Designing a nanobody against a selenoprotein W-related protein

The target was a selenoprotein W-related protein from Alicyclobacillus, possibly a single domain of it: MADGVSLRIEYCTSCGFLSVAMRVAEELLNRYRSGIAKLVFVPHFGDGSFDVYLDDECIFSKHEQGRFPERMEICEILEPYIRLI

The starting binder was this nanobody: QVQLQESGGGLVQAGGSLRLSCAASGSISRFNVIGWYRQAPGKQRELVAAILRLGNTAYANSVKGRFTISRDNAANTVYLQMNSLKPEDTAVYYCNVLGYSSSSGRLDYWGQGTQVTVSS

Here is the predicted structure of the unmutated complex.
């Protein structure tokens, strides 16, 4: 039995990205409750970052994608993976 | 629009190996999840392996230790190495890519499938 996944959201708090980080967290926790072992927030300053990690592997980067995650997008990325573990 | 074509299936004796390939008509580096599914006669399609954009993998318990998913972004190709094959692995195998576009929403493309038949 899997112990659930570890997620981390790193976000530029000085840029005002906290609200997006909280939206993504709420989506994940509402959908996957017991499937998430921990969810870690790492504030950044001045760097414009917004990144989501699964087990220390980056699964979404604002820098790479040129945008924030859309509503439920992180959940859609994780769904097939979480189904297997 | 991306089109996917599976290959590498066929008839193999139990205990044997096959490598499936899924060739894409365009870039796969932008898709966040790529999966291999299989469907045996009379059964529902099931996910057997997944790989995320940056390489994290997961496997169904029935194939762990025997199957390995990988990707080659430069070749726009995803692989499934299947070792120690068993008759219960007999199925049509499909690849799937999943991503998101702000203009089109969820992007979900499937190949046509390749038959794998494992004889005892």
């Amino acid at each position: 039995m899997a112990d659930g996944v570890s997620l981390r959201i790193e976000y530029c708090t000085s840029c005002g990205f906290l609200s997006v980080a909280m939206r993504v967290a709420e989506e994940l926790l509402n959908r996957y409750r017991s499937g998430i072992a921990k969810l870690v927030f790492v504030p950044h300053f001045g760097d414009g970052s917004f990144d989501v990690y699964l087990d220390d592997e980056c699964i979404f980067s604002k820098h790479e994608q040129g945008r924030f995650p859309e509503r439920m997008e992180i959940c859609e990325i994780l769904e097939p993976y979480i189904r297997l573990i | 629009q991306v089109q996917l074509q599976e290959s590498g299936g066929g008839l193999v004796q139990a205990g044997g190996s096959l490598r499936l390939s899924c060739a894409a008509s365009g870039s796969i580096s932008r898709f966040n999840v790529i999966g291999w599914y299989r469907q045996a006669p009379g059964k529902q399609r099931e996910l057997v392996a997944a790989i995320l954009r940056l390489g994290n993998t997961a496997y169904a318990n029935s194939v762990k230790g025997r199957f390995t998913i990988s990707r080659d972004n430069a070749a726009n190709t995803v692989y499934l190495q299947m070792n120690s094959l068993k008759p219960e692995d007999t199925a049509v195998y499909y690849c799937n890519v999943l991503g998101y576009s702000s203009s089109s929403g969820r992007l979900d493309y499937w190949g046509q499938g390749t038959q794998v038949t494992v004889s005892s």

The site combined a strand carrying target Glu57 with a helical surface, where the acidic Glu64, Glu73 and Glu76 accompanied the largely nonpolar Ile77, Pro80, Tyr81 and Leu84. The nanobody's CDR1 rested on Ile77 and Pro80, CDR2 stretched from Glu57 to Tyr81 and Leu84, and CDR3 met Glu70, Glu73 and Glu76. Binder Arg53 and Arg106 formed salt bridges with target Glu64 and Glu76, respectively.

Every structure and binding effect described here was computed, and none was measured. Residues are numbered sequentially along each chain, without an antibody scheme. Substitutions were always in the binder, and each round was compared with the working design, meaning the best one up to that point.

1. A50H+R53E+G55F made a far poorer predicted binder, with no reliable pose. In CDR2, Ala50 had only grazed target Leu84 and Gly55 had grazed target Glu57, while Arg53 had paired with target Glu64. A glutamate facing that acid may have been repelled, and the new rings may have lacked room, but the effects could not be separated. The starting design stayed.

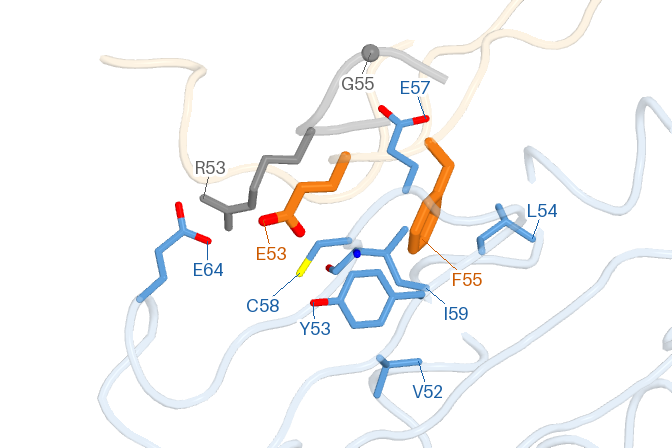
R53E and G55F are laid onto the earlier pose near target Glu57 and Glu64, with old side chains gray, new ones orange and target residues blue. Only one of the repeated predictions is pictured each time, with dashes for its possible hydrogen bonds; the text goes by what most predictions agree on, which may be fewer bonds.

2. L98F was predicted to boost binding. In CDR3, Leu98 had hardly reached target Glu76, whereas phenylalanine lay against both Glu76 and Ile77. The broader ring probably filled space along the helix. Binder Tyr100 also gained a hydrogen bond to Glu76, and binder Leu52 reached target Glu57. This variant became the working design.

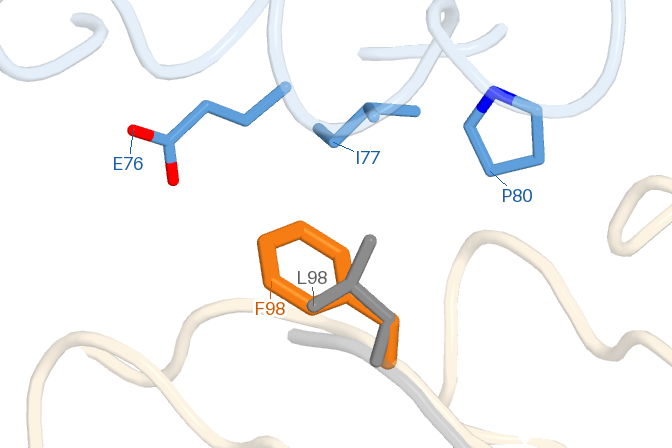
L98F is shown with target Glu76, Ile77 and Pro80.

3. G55N gave a poorer predicted binder and was dropped. Like the glycine, asparagine only brushed target Glu57, while binder Asn56 lost its packing against Glu57 and binder Tyr100 its packing against target Glu76. The added side chain thus brought nothing, and may have disturbed a CDR2 turn suited to glycine.

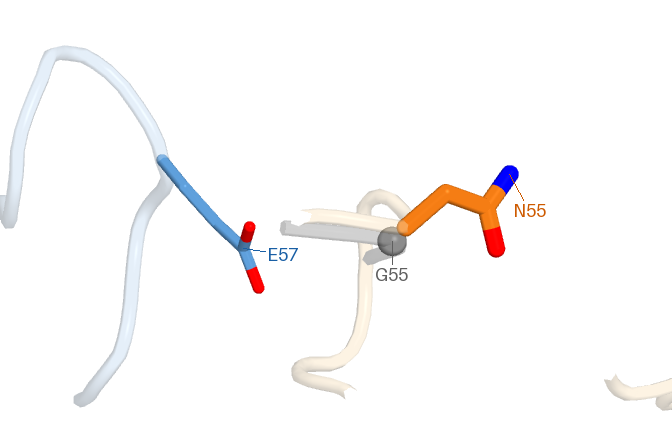
G55N is shown beside target Glu57.

4. With T57I, predicted binding diminished. Both threonine and isoleucine at this CDR2 position made only glancing contact with target Tyr81, so the more hydrophobic residue found nothing new to cover. Neighboring binder Asn56 lost its backbone hydrogen bond to target Glu57, perhaps through a small shift of the loop. Threonine was retained.

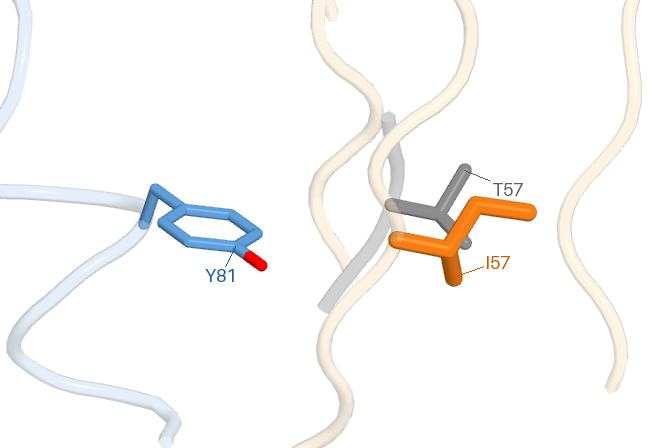
T57I is shown beside target Tyr81.

5. R53L was also predicted to diminish binding. Arg53 had supplied a salt bridge to target Glu64 and a backbone hydrogen bond to target Glu57; leucine kept neither and settled against target Gln65. Binder Leu52 and Leu54 also left Glu57 for other partners. The new packing apparently did not repay the lost polar contacts, and arginine stayed.

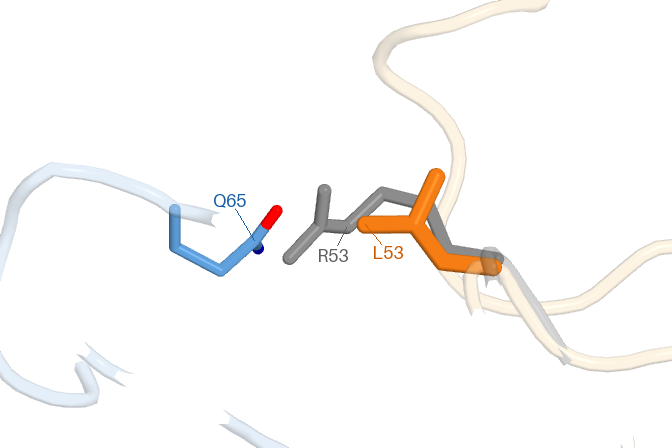
R53L is shown near target Gln65, with the old binder laid onto the new pose.

6. R106K produced a poorer predicted binder and was set aside. Lysine preserved the CDR3 salt bridge to target Glu76, but over in CDR2, Arg53 and Leu54 lost their backbone hydrogen bonds to target Glu57, and Leu52 lost contact with it. Arginine's longer reach and broader charged group may have held the pose better, although the local contacts did not explain these distant losses.

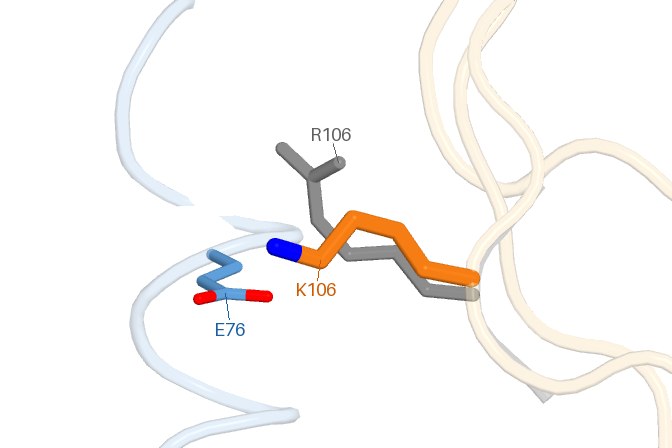
R106K is shown with target Glu76.

7. N32Q+T57F+F98Y was predicted to diminish binding sharply, and the complex could not be modelled with confidence. Asn32 in CDR1 and Phe98 in CDR3 had both leaned on target Ile77, while binder Thr57 had skimmed target Tyr81. A longer amide and an added hydroxyl may have crowded the area around Ile77, but no single substitution could be blamed. None was kept.

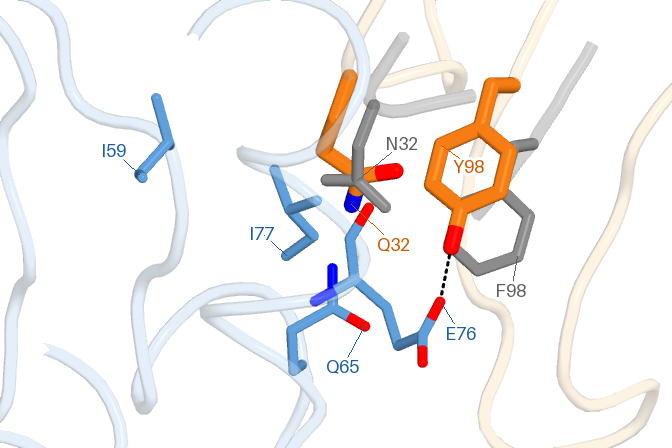
F98Y and N32Q are shown with target Ile59, Gln65, Glu76 and Ile77.

8. S102D yielded a poorer predicted binder. Ser102 in CDR3 had lain just within reach of target Gln65 and Arg67. Aspartate formed a salt bridge with Arg67, but also brought its negative charge close to target Glu70. Repulsion, together with the cost of stripping water from a carboxylate, plausibly outweighed the attraction. Serine remained.

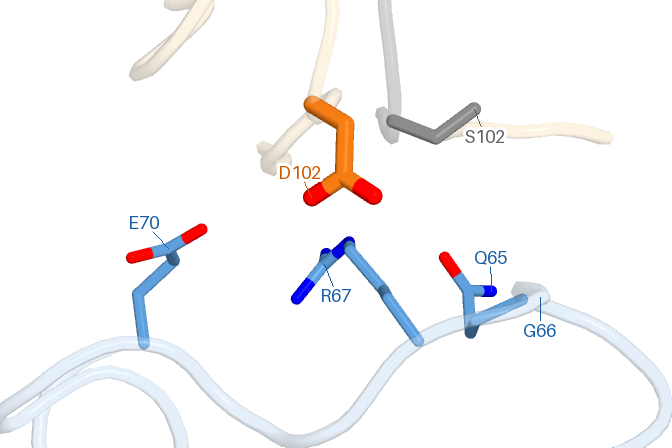
S102D is shown among target Gln65, Gly66, Arg67 and Glu70.

9. L54G made a far better predicted binder. Binder Leu54 had met target Glu57 through both packing and a backbone hydrogen bond, and glycine kept only the bond. Binder Asn56 exchanged its own packing for a further hydrogen bond to Glu57, and binder Tyr100 picked up contact with target Glu70. Glycine's freedom of backbone angle may have let CDR2 fit the strand with less strain. The working design now carried L54G+L98F.

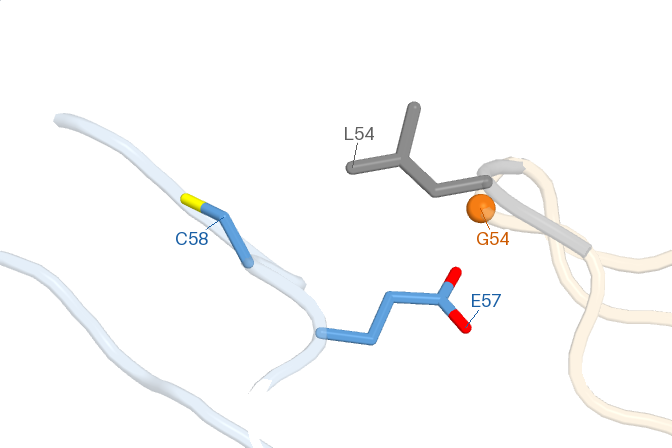
L54G is shown with target Glu57 and Cys58.

10. For N32Y, the result was a far poorer predicted binder, which was discarded. Asn32 had touched only target Ile77; tyrosine also reached target Phe60 and Gln65, hydrogen-bonding to the latter. CDR2 shifted, however. Asn56 gained contacts, but Gly54 lost its backbone bond to target Glu57, Leu52 left that residue, and Ala50 left target Pro80. The large ring seemed to win its own contacts at the expense of the neighboring loop's fit.

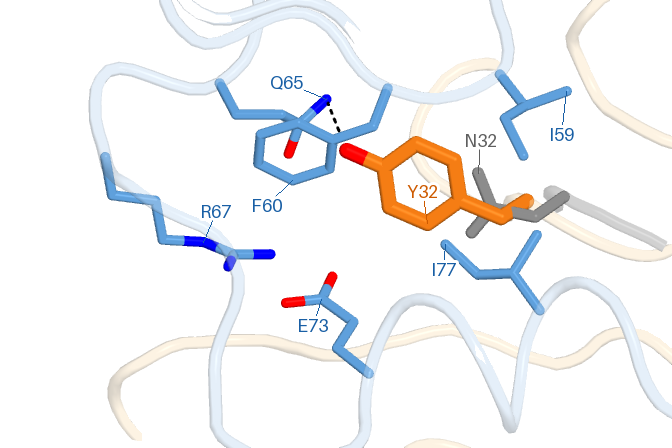
N32Y is shown with target Phe60, Gln65, Ile77 and nearby residues.

11. Y59S+Y100F+S102T was predicted to boost binding. Binder position 59 remained marginal to target Leu84. Phe100 gave up tyrosine's hydrogen bond to target Glu76 and its contact with Glu70, and lay across Glu73, Glu76 and Ile77, while binder Val33 and Phe98 withdrew from Ile77. Thr102 pressed against target Gln65, which serine had only brushed, and joined binder Ser101 and Ser104 in hydrogen bonding to target Arg67. A reseated CDR3 was the likely benefit, though credit belonged to the set, and all three entered the working design.

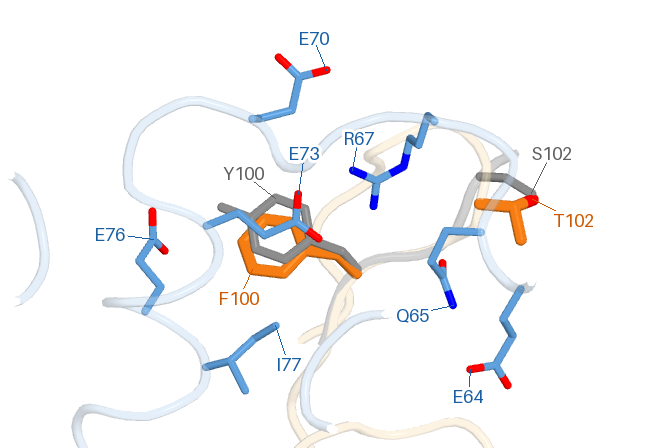
Y100F and S102T are shown with target Gln65, Arg67, Glu70, Glu73, Glu76 and Ile77.

12. R53S left a far poorer predicted binder. Serine scarcely reached target Glu57, and both the backbone bond to it and the salt bridge to target Glu64 disappeared. CDR3 rearranged too, with Ser101 and Thr102 losing their backbone bonds to target Arg67, although Thr102 found other contacts there. Together with round 5, this suggested that position 53 needed a long, positive side chain. Arginine was kept.

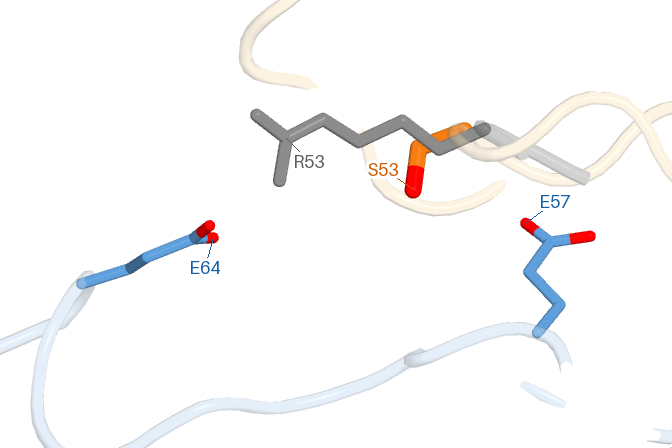
R53S is shown with target Glu57 and Glu64.

13. L52F+A58L+F98L was predicted to diminish binding greatly, leaving no trustworthy pose. In CDR2, Leu52 had nestled among target Glu57, Leu78 and Tyr81, and Ala58 against Tyr81 and Leu84. Enlarging both may have overfilled a snug surface, while F98L removed the ring beside target Glu76. Their separate costs were unknown, and the working design stood.

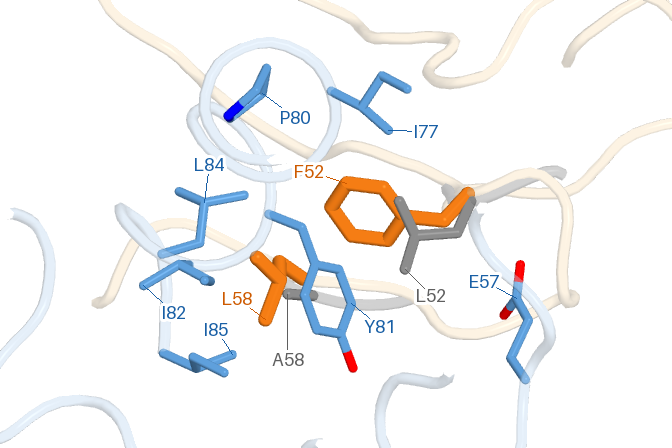
L52F and A58L are laid onto the earlier pose near target Glu57, Tyr81 and Leu84.

14. T57I, now in the newer background, left predicted binding essentially unchanged. Either side chain again just skimmed target Tyr81, but this time binder Asn56 kept its backbone bond to target Glu57. The penalty in round 4 therefore seemed to depend on the surrounding sequence. With nothing gained, threonine stayed.

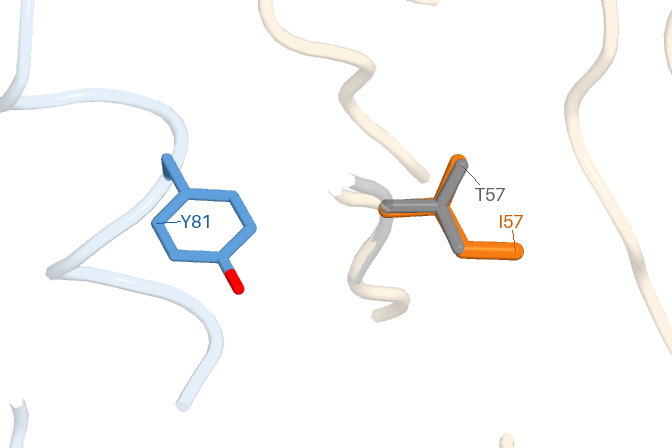
T57I is shown next to target Tyr81.

15. N56L+F98L+F100Y gave a far poorer predicted binder and was not adopted. Leu56 lay against target Leu54, Glu57 and Tyr81 but lost asparagine's hydrogen bonds to Glu57, and binder Arg53 and Gly54 lost theirs as well. Leu98 still touched target Glu76. Tyr100 hydrogen-bonded to target Glu76 and Arg67 but left Ile77. The loosening of CDR2 from the strand was a plausible cause, though no substitution was tested alone.

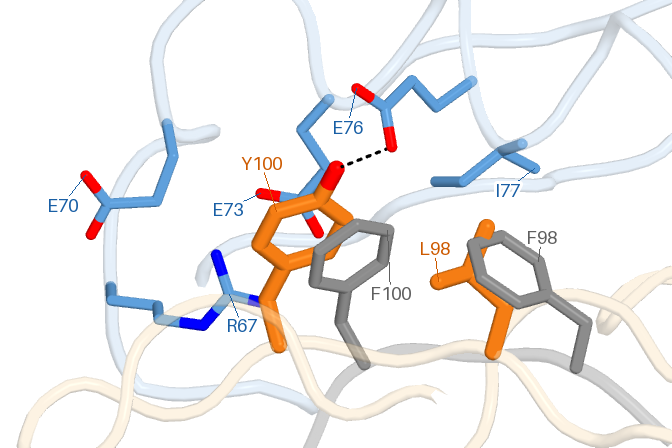
F100Y and F98L are shown with target Arg67, Glu70, Glu73, Glu76 and Ile77.

16. N56L+S59Y+F100Y was predicted to diminish binding. Here Leu56 kept the backbone bond to target Glu57 but could not replace asparagine's other hydrogen bond, and binder Tyr59 remained peripheral to target Leu84. Tyr100 again bonded to target Glu76 and left Ile77, while binder Ser101 and Thr102 lost their backbone bonds to target Arg67. The milder loss than in round 15 was consistent with a benefit from Phe98, although position 59 also differed. The working design was unchanged.

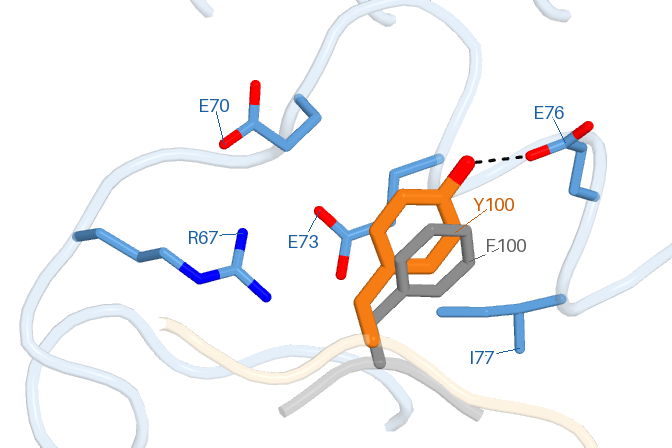
F100Y is shown with target Arg67, Glu70, Glu73, Glu76 and Ile77.

The best design overall came from round 11 and carried L54G+Y59S+L98F+Y100F+S102T. It was a far better predicted binder than the starting nanobody, with a confidently modelled interface.

Its sequence was: QVQLQESGGGLVQAGGSLRLSCAASGSISRFNVIGWYRQAPGKQRELVAAILRGGNTASANSVKGRFTISRDNAANTVYLQMNSLKPEDTAVYYCNVFGFSTSSGRLDYWGQGTQVTVSS

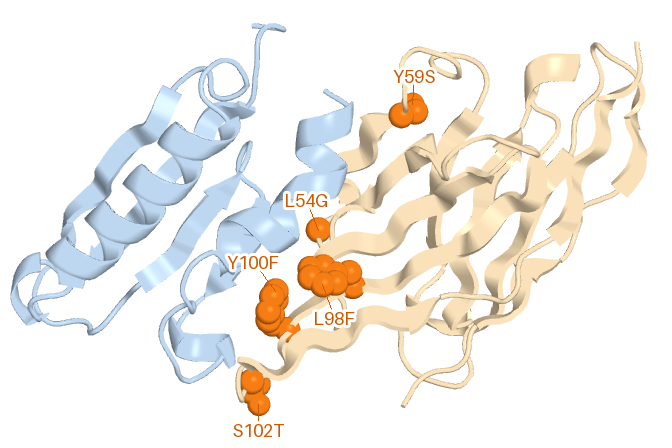
The whole final complex is shown with the target pale blue, the binder pale orange and the side chains that differ from the start as orange spheres.

For this target, the predictions favored a CDR2 held close to target Glu57 by hydrogen bonds from binder Arg53, Gly54 and Asn56, with glycine also retained at position 55. They favored arginine at binder positions 53 and 106, facing target Glu64 and Glu76. Modest side chains at binder Asn32, Val33, Leu47, Leu52 and Ala58 covered the nonpolar stretch from target Ile77 to Leu84, though most were never varied alone. In CDR3, the preferred arrangement placed Phe98 and Phe100 along the helix bearing target Glu76, with small, neutral Ser101, Thr102 and Ser104 bonding to target Arg67. The evidence for Phe100 and Thr102 came only from combinations, and binder positions 57 and 59 offered little contact.

The predictions argued against removing the positive charge at binder position 53, placing an acid at 102 near target Glu70, or putting a bulky ring at 32, and less certainly against enlarging 52 and 58 together. Above all, they favored preserving the hydrogen bonds to target Glu57, since new contacts elsewhere did not make up for losing them.